Student: The target is an LVIVD repeat-containing protein from Flavobacterium.

Target sequence: MRYLKILLVTAPLWCLWSCFSFSYNDDDNNRLSSRFQAVVMERTAFENAVSIMPAMPVQKAGKIYVYGNYLFVNDVNKGFHIYNYSNPSSPQPLGFLAAPGSTDMAIRDNIFFINQATDLVTLAYNTDSNTITITKRNRNVFPAMRSPDEFDGQVTDSQVIVDWQPL

Starting minibinder sequence: DDGGDYEITVVQLKLSTKDSDDPDNLLYVAQVEAEDEDGNERRVLAMVRGDELHFSMPLTGDEADYPFDVAAHRDEIIDAVRAEVEREQ

Tutor: All structures and outcomes here are computed predictions, plausible but untested by experiment.

Student: The first mutant changes the binder with D38S, L45F and L59I. D38 has no steady partner, L45 on strand 3 rests on target I64, and loop residue L59 touches target V58 and A61, with a backbone hydrogen bond to A61. What happens?

Tutor: The trio is predicted to impair binding relative to the starting design, which stays the parent. The mutant cannot be placed reliably on the target. A larger ring or an earlier branch might fit poorly where the leucines sit, but no single mutation can be blamed.

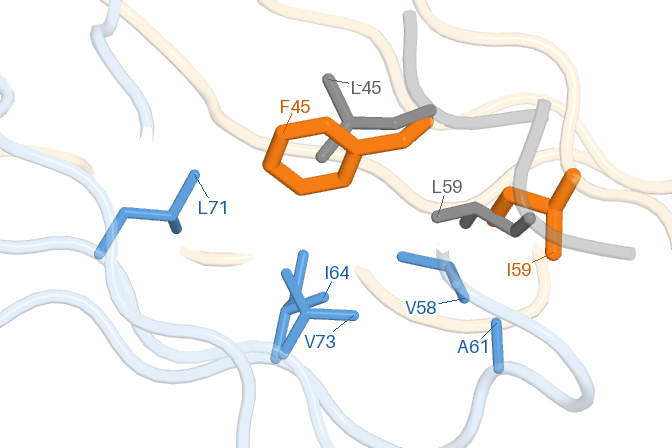
Binder mutations L59I and L45F are shown with target V58, A61, I64, L71 and V73, with old side chains gray, new ones orange and target residues blue. These views use one predicted model apiece and draw its polar contacts as dashes; the text follows the consensus of the predictions, so the two can differ.

Student: What about L45N alone, replacing the leucine that touches target I64?

Tutor: It underperforms in silico, again with no dependable binding geometry. Asparagine is close to leucine in size but polar, so this spot probably prefers a hydrophobic side chain. Burying an amide against isoleucine would strip away its water without supplying new hydrogen bonds.

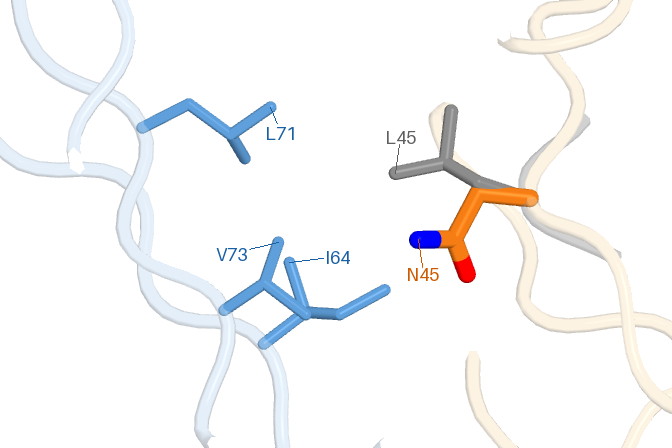
L45N is overlaid on the parent's pose, beside target I64, L71 and V73.

Student: Next come L27M, Q31F and L59E. Loop residue L27 lies against target P88, Q31 on strand 2 hydrogen-bonds to the backbone of target G62, and L59 covers target V58 and A61.

Tutor: Together they are predicted to destabilize the complex, and the new contacts are too uncertain to describe. Phenylalanine cannot make glutamine's side-chain hydrogen bond, and glutamate brings a charge to a nonpolar patch. Either could matter, as could L27M.

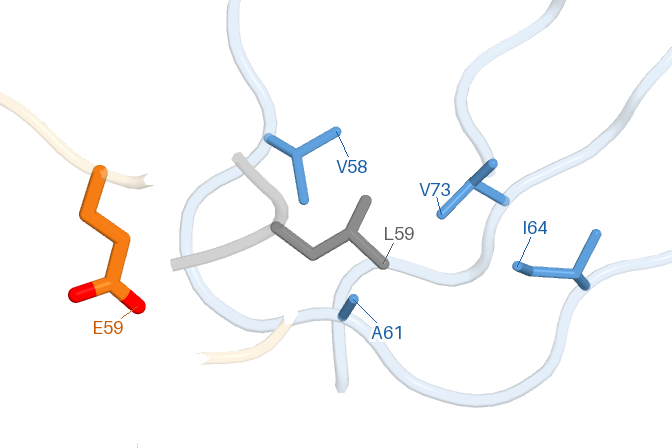
L59E is overlaid on the parent's pose, near target V58, A61, I64 and V73.

Student: On binder strand 4, F55 leans on target P91. How does F55H fare?

Tutor: It is predicted to improve binding greatly, and this mutant becomes the parent. H55 keeps target P91 and also reaches S89, while binder L45 loses touch with target I64. Histidine likely suits this loop because it offers a flat ring to the proline and a polar edge to the serine.

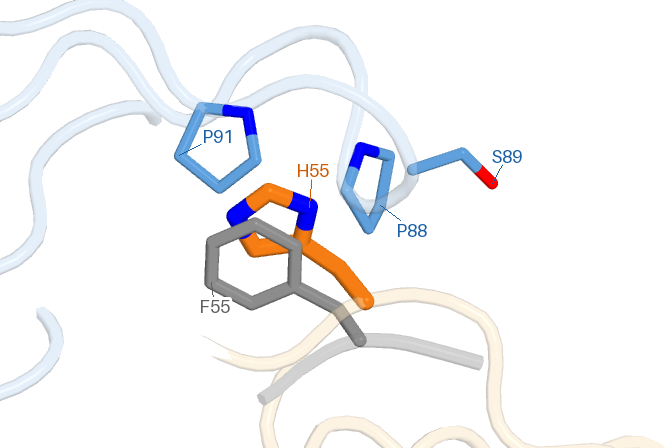
F55H is shown with target P88, S89 and P91.

Student: And T60D? That binder loop threonine only grazes target V58 and Q59.

Tutor: The mutant outperforms the parent in silico by a wide margin, so T60D is carried forward. D60 itself still only brushes those two residues. Elsewhere, binder G61 shifts its backbone hydrogen bond from target Q59 to V58, and binder H54 settles against target P88. Aspartate may favor a better loop shape, but its own contacts do not explain the gain.

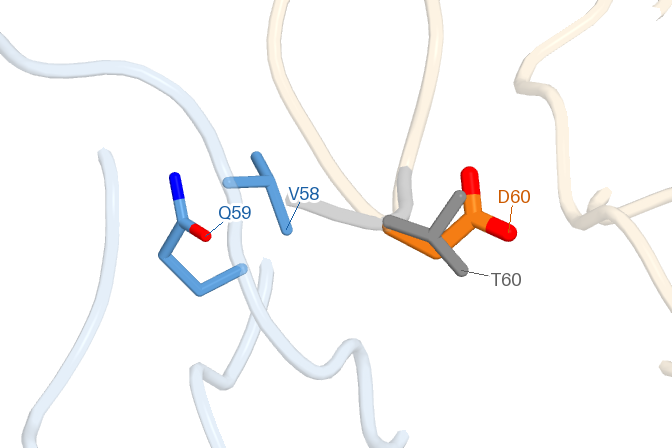
T60D is shown beside target V58 and Q59.

Student: Now take Q12T, H54S and L59I. Q12 on strand 1 touches target K63 and I64 and hydrogen-bonds to the I64 backbone. H54 on strand 4 touches target P88 and hydrogen-bonds to S89, and L59 still holds target V58 and A61.

Tutor: This combination is predicted to impair binding severely, and no trustworthy arrangement emerges. Threonine and serine may be too short to reach the old partners. L59I has now appeared in two unfavorable mutants, but always in company, so its own effect is unknown.

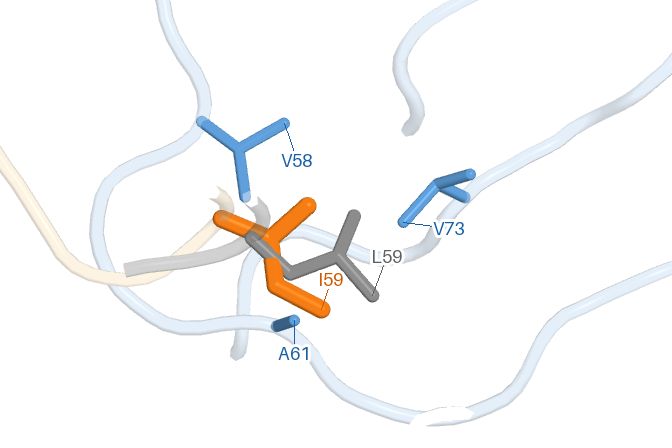
L59I is shown with target V58, A61 and V73.

Student: V29 on binder strand 2 sits just within reach of target I64, L71 and Y85. What does V29I do?

Tutor: It is predicted to destabilize the complex strongly. I29 does press on target I64 and Y85, but binder K14 loses target V66, binder L27 loses target Y85, and binder L45 loses target L71. The extra carbon may act as a wedge, making contact locally while lifting its neighbors away.

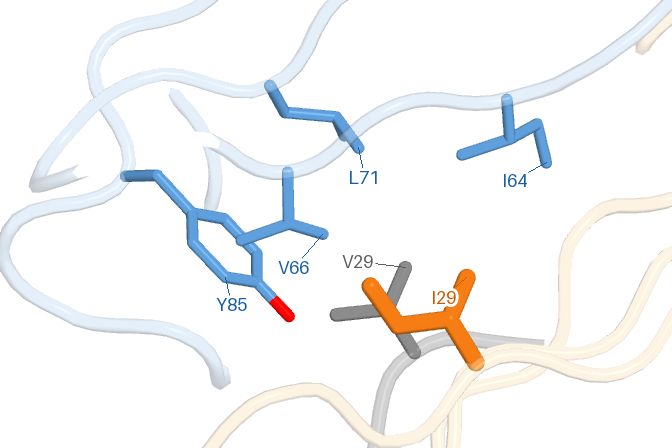
V29I is shown among target I64, V66, L71 and Y85.

Student: Another mutant combines K18I, H54L and M57F. Loop residue K18 has no lasting contact, H54 touches target P88 and hydrogen-bonds to S89, and M57 on strand 4 rests on target Y83.

Tutor: The set is predicted to improve binding, and all three mutations join the parent. I18 meets target Y85 and S86, L54 keeps target P88, and F57 stays on target Y83. Position 54 gives up its hydrogen bond, but binder H55 gains one to the backbone of target S89. Added nonpolar packing is a plausible reason, though the credit cannot be divided.

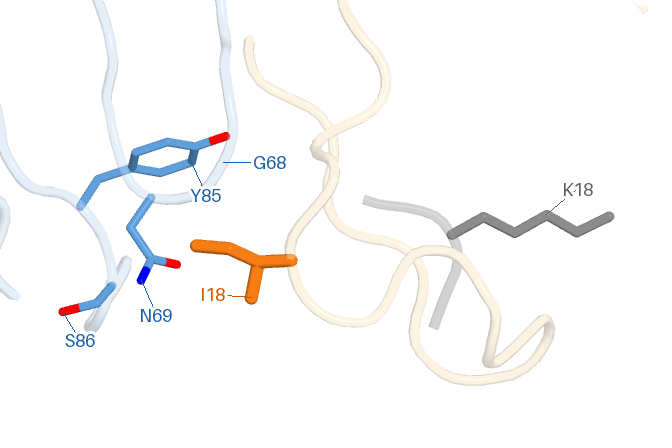
K18I is shown with target G68, N69, Y85 and S86, with the old binder overlaid on the new pose.

Student: What about L45F, H55V and G61N? L45 now touches target L71. H55 lies on target S89 and P91 and hydrogen-bonds to the S89 backbone, while loop residue G61 pairs its backbone with that of target V58.

Tutor: In silico, this mutant falls far short of the parent, and its placement is unresolved. Valine has neither histidine's ring nor its hydrogen-bonding nitrogens, phenylalanine may crowd position 45, and asparagine may restrict a bend that glycine allows. Any of these could contribute.

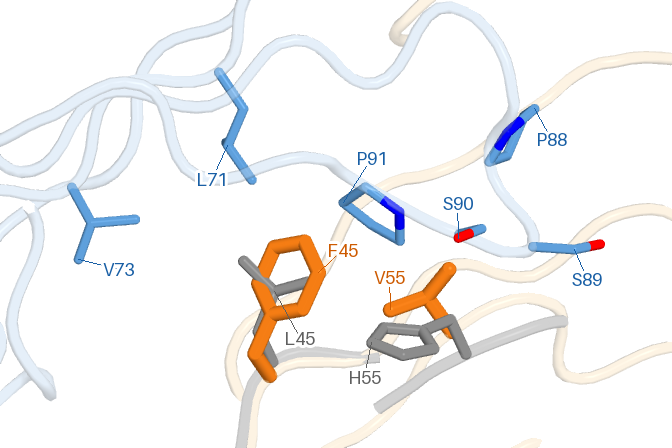
H55V and L45F are overlaid on the parent's pose, with target L71, V73, P88, S89, S90 and P91.

Student: Consider Q31N, L59N and G61D. The old residues hydrogen-bond to the target backbone at G62, A61 and V58, respectively, and L59 also nestles against target V58 and A61.

Tutor: These mutations are predicted to destabilize the complex greatly. N31 keeps its bond to target G62, but N59 retains only its packing with target A61, and D61 merely skims target Q59. Binder D62 also loses target P57. Binder V29 and L45 gain target I64, with L45 leaving L71. The likeliest cause is a loosened binder loop, since both backbone bonds disappear, though no mutation is isolated.

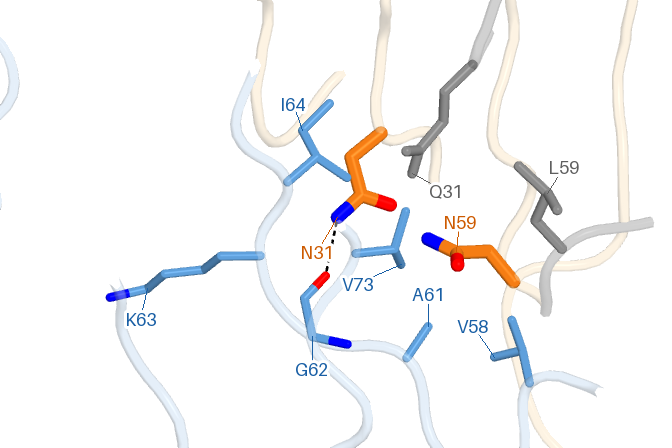
L59N and Q31N are shown with target V58, A61, G62, K63, I64 and V73.

Student: Binder I18 touches target Y85 and S86. What happens with I18T?

Tutor: Predicted binding is about the same, so the parent keeps I18. T18 turns to target G68 and N69, and binder V29 picks up target L71. This loop position seems able to trade one set of neighbors for another, which also cautions against crediting the earlier gain to isoleucine's packing.

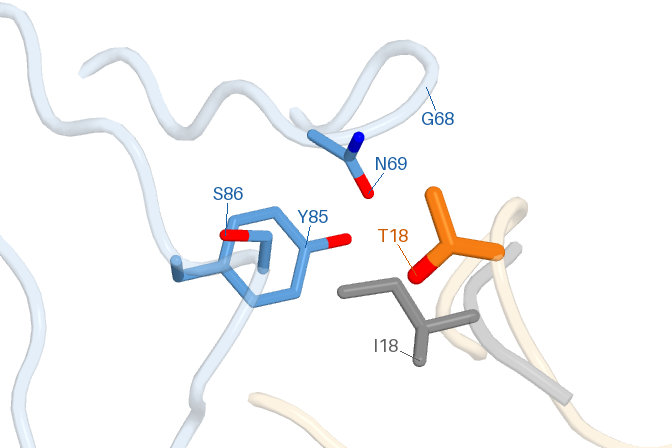
I18T is shown with target G68, N69, Y85 and S86.

Student: K14E reverses a charge on binder strand 1, where the lysine lies across target I64 and V66. What is the result?

Tutor: The mutant roughly matches the parent in silico and is not carried forward. E14 touches the same two residues, and binder L45 gains target I64. The contact probably uses the carbon stem that lysine and glutamate share, with the charged tip mattering little.

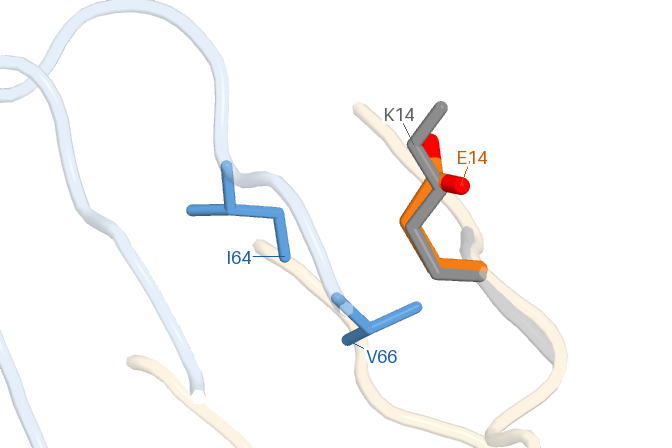
K14E is shown against target I64 and V66.

Student: And T17N? That binder loop threonine hydrogen-bonds to the backbone of target G68.

Tutor: The predicted stability of the complex hardly changes, and T17 stays. N17 preserves the bond and adds some packing against target G68. Either small polar side chain appears able to do this job.

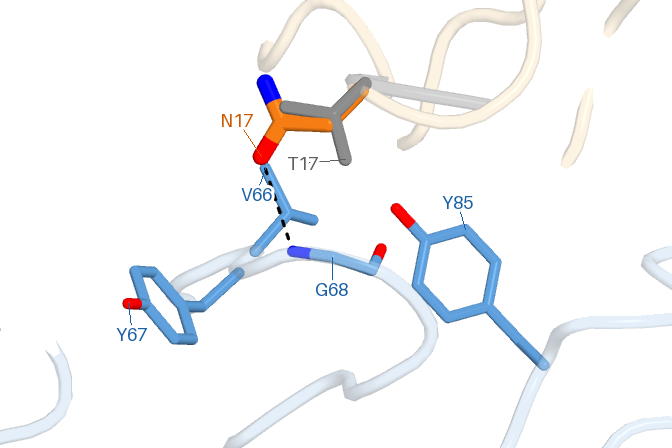
T17N is shown near target V66, Y67, G68 and Y85.

Student: F57Y adds a hydroxyl to the binder ring that rests on target Y83. How does it compare?

Tutor: It is predicted to impair binding sharply. Y57 keeps target Y83 and adds P93, but binder L59 loses its backbone bond to target A61, and binder D62 leaves target P57. Making room for the hydroxyl may displace the adjoining binder loop, costing more than the new contact returns.

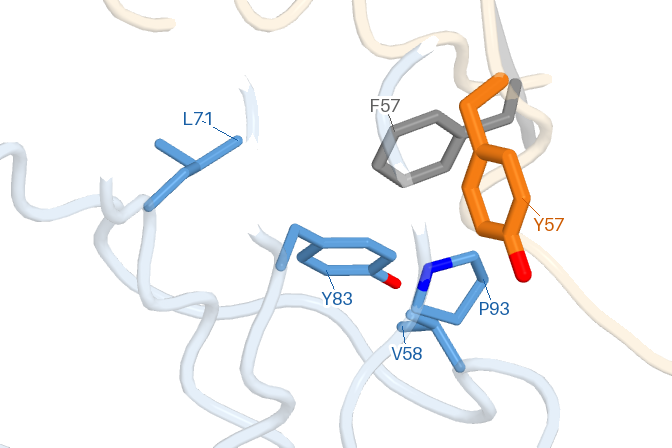
F57Y is shown with target V58, L71, Y83 and P93.

Student: M47 on binder strand 3 fits among target Y85, P88 and P91. What about M47W?

Tutor: It underperforms heavily in silico. W47 keeps all three contacts and adds hydrogen bonds to target Y85 and the P88 backbone, while binder V29 and L45 gain target I64. However, binder K14 loses target V66, binder T17 loses its bond to target G68, and binder I18 loses target S86. As with V29I, extra bulk probably shifts the rest of the binding face.

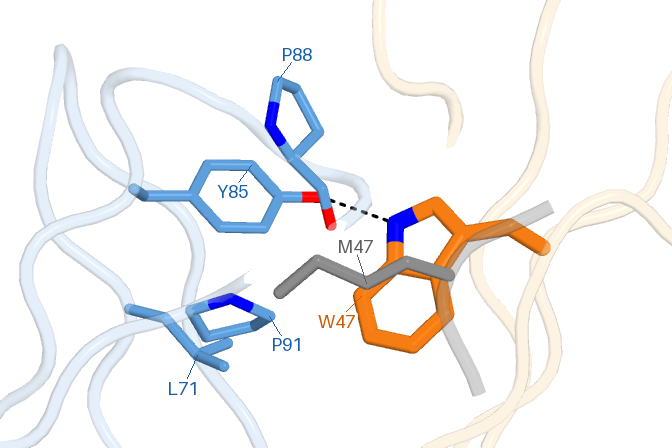
M47W is shown among target L71, Y85, P88 and P91.

Student: Which design comes out best overall?

Tutor: The one carrying K18I, H54L, F55H, M57F and T60D. It is predicted to bind far better than the starting design, and its interface is modelled with confidence.

Final sequence: DDGGDYEITVVQLKLSTIDSDDPDNLLYVAQVEAEDEDGNERRVLAMVRGDELLHSFPLDGDEADYPFDVAAHRDEIIDAVRAEVEREQ

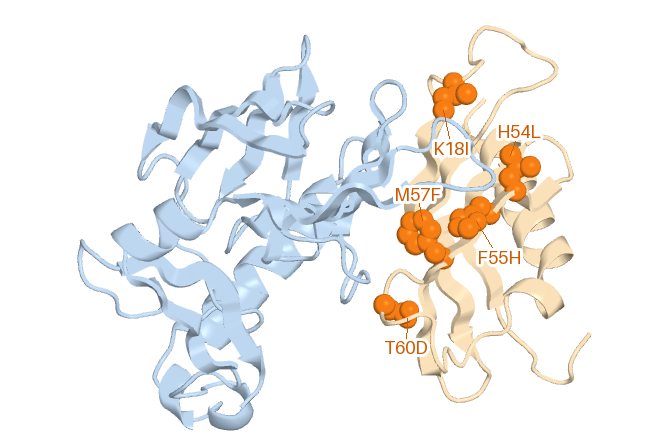
The whole final complex is shown with the target pale blue, the binder pale orange and the side chains that differ from the start as orange spheres.

Student: So what does this target want from a binder?

Tutor: The predictions favor a hydrophobic center of moderate size, with binder V29 on target V66, L45 on target L71, M47 among target Y85, P88 and P91, and F57 on target Y83. Binder L27 and L54 cover target P88.

Around that center, they favor hydrogen bonds to the target backbone. Histidine at binder position 55, against target S89 and P91, is the best-supported choice. Binder Q12, T17 and Q31 bond to target I64, G68 and G62, respectively, and binder S16 bonds to target Y85. The binder loop does best with L59, D60 and G61, which pairs its backbone with target A61 and V58.

There is some freedom at binder position 14 (lysine or glutamate), 17 (threonine or asparagine) and 18 (isoleucine or threonine). The predictions argue against extra bulk at 29 or 47, a hydroxyl on the ring at 57, and a polar residue at 45 or, less certainly, 59. They favor side chains that let the whole face sit together over those that add local contacts at their neighbors' expense.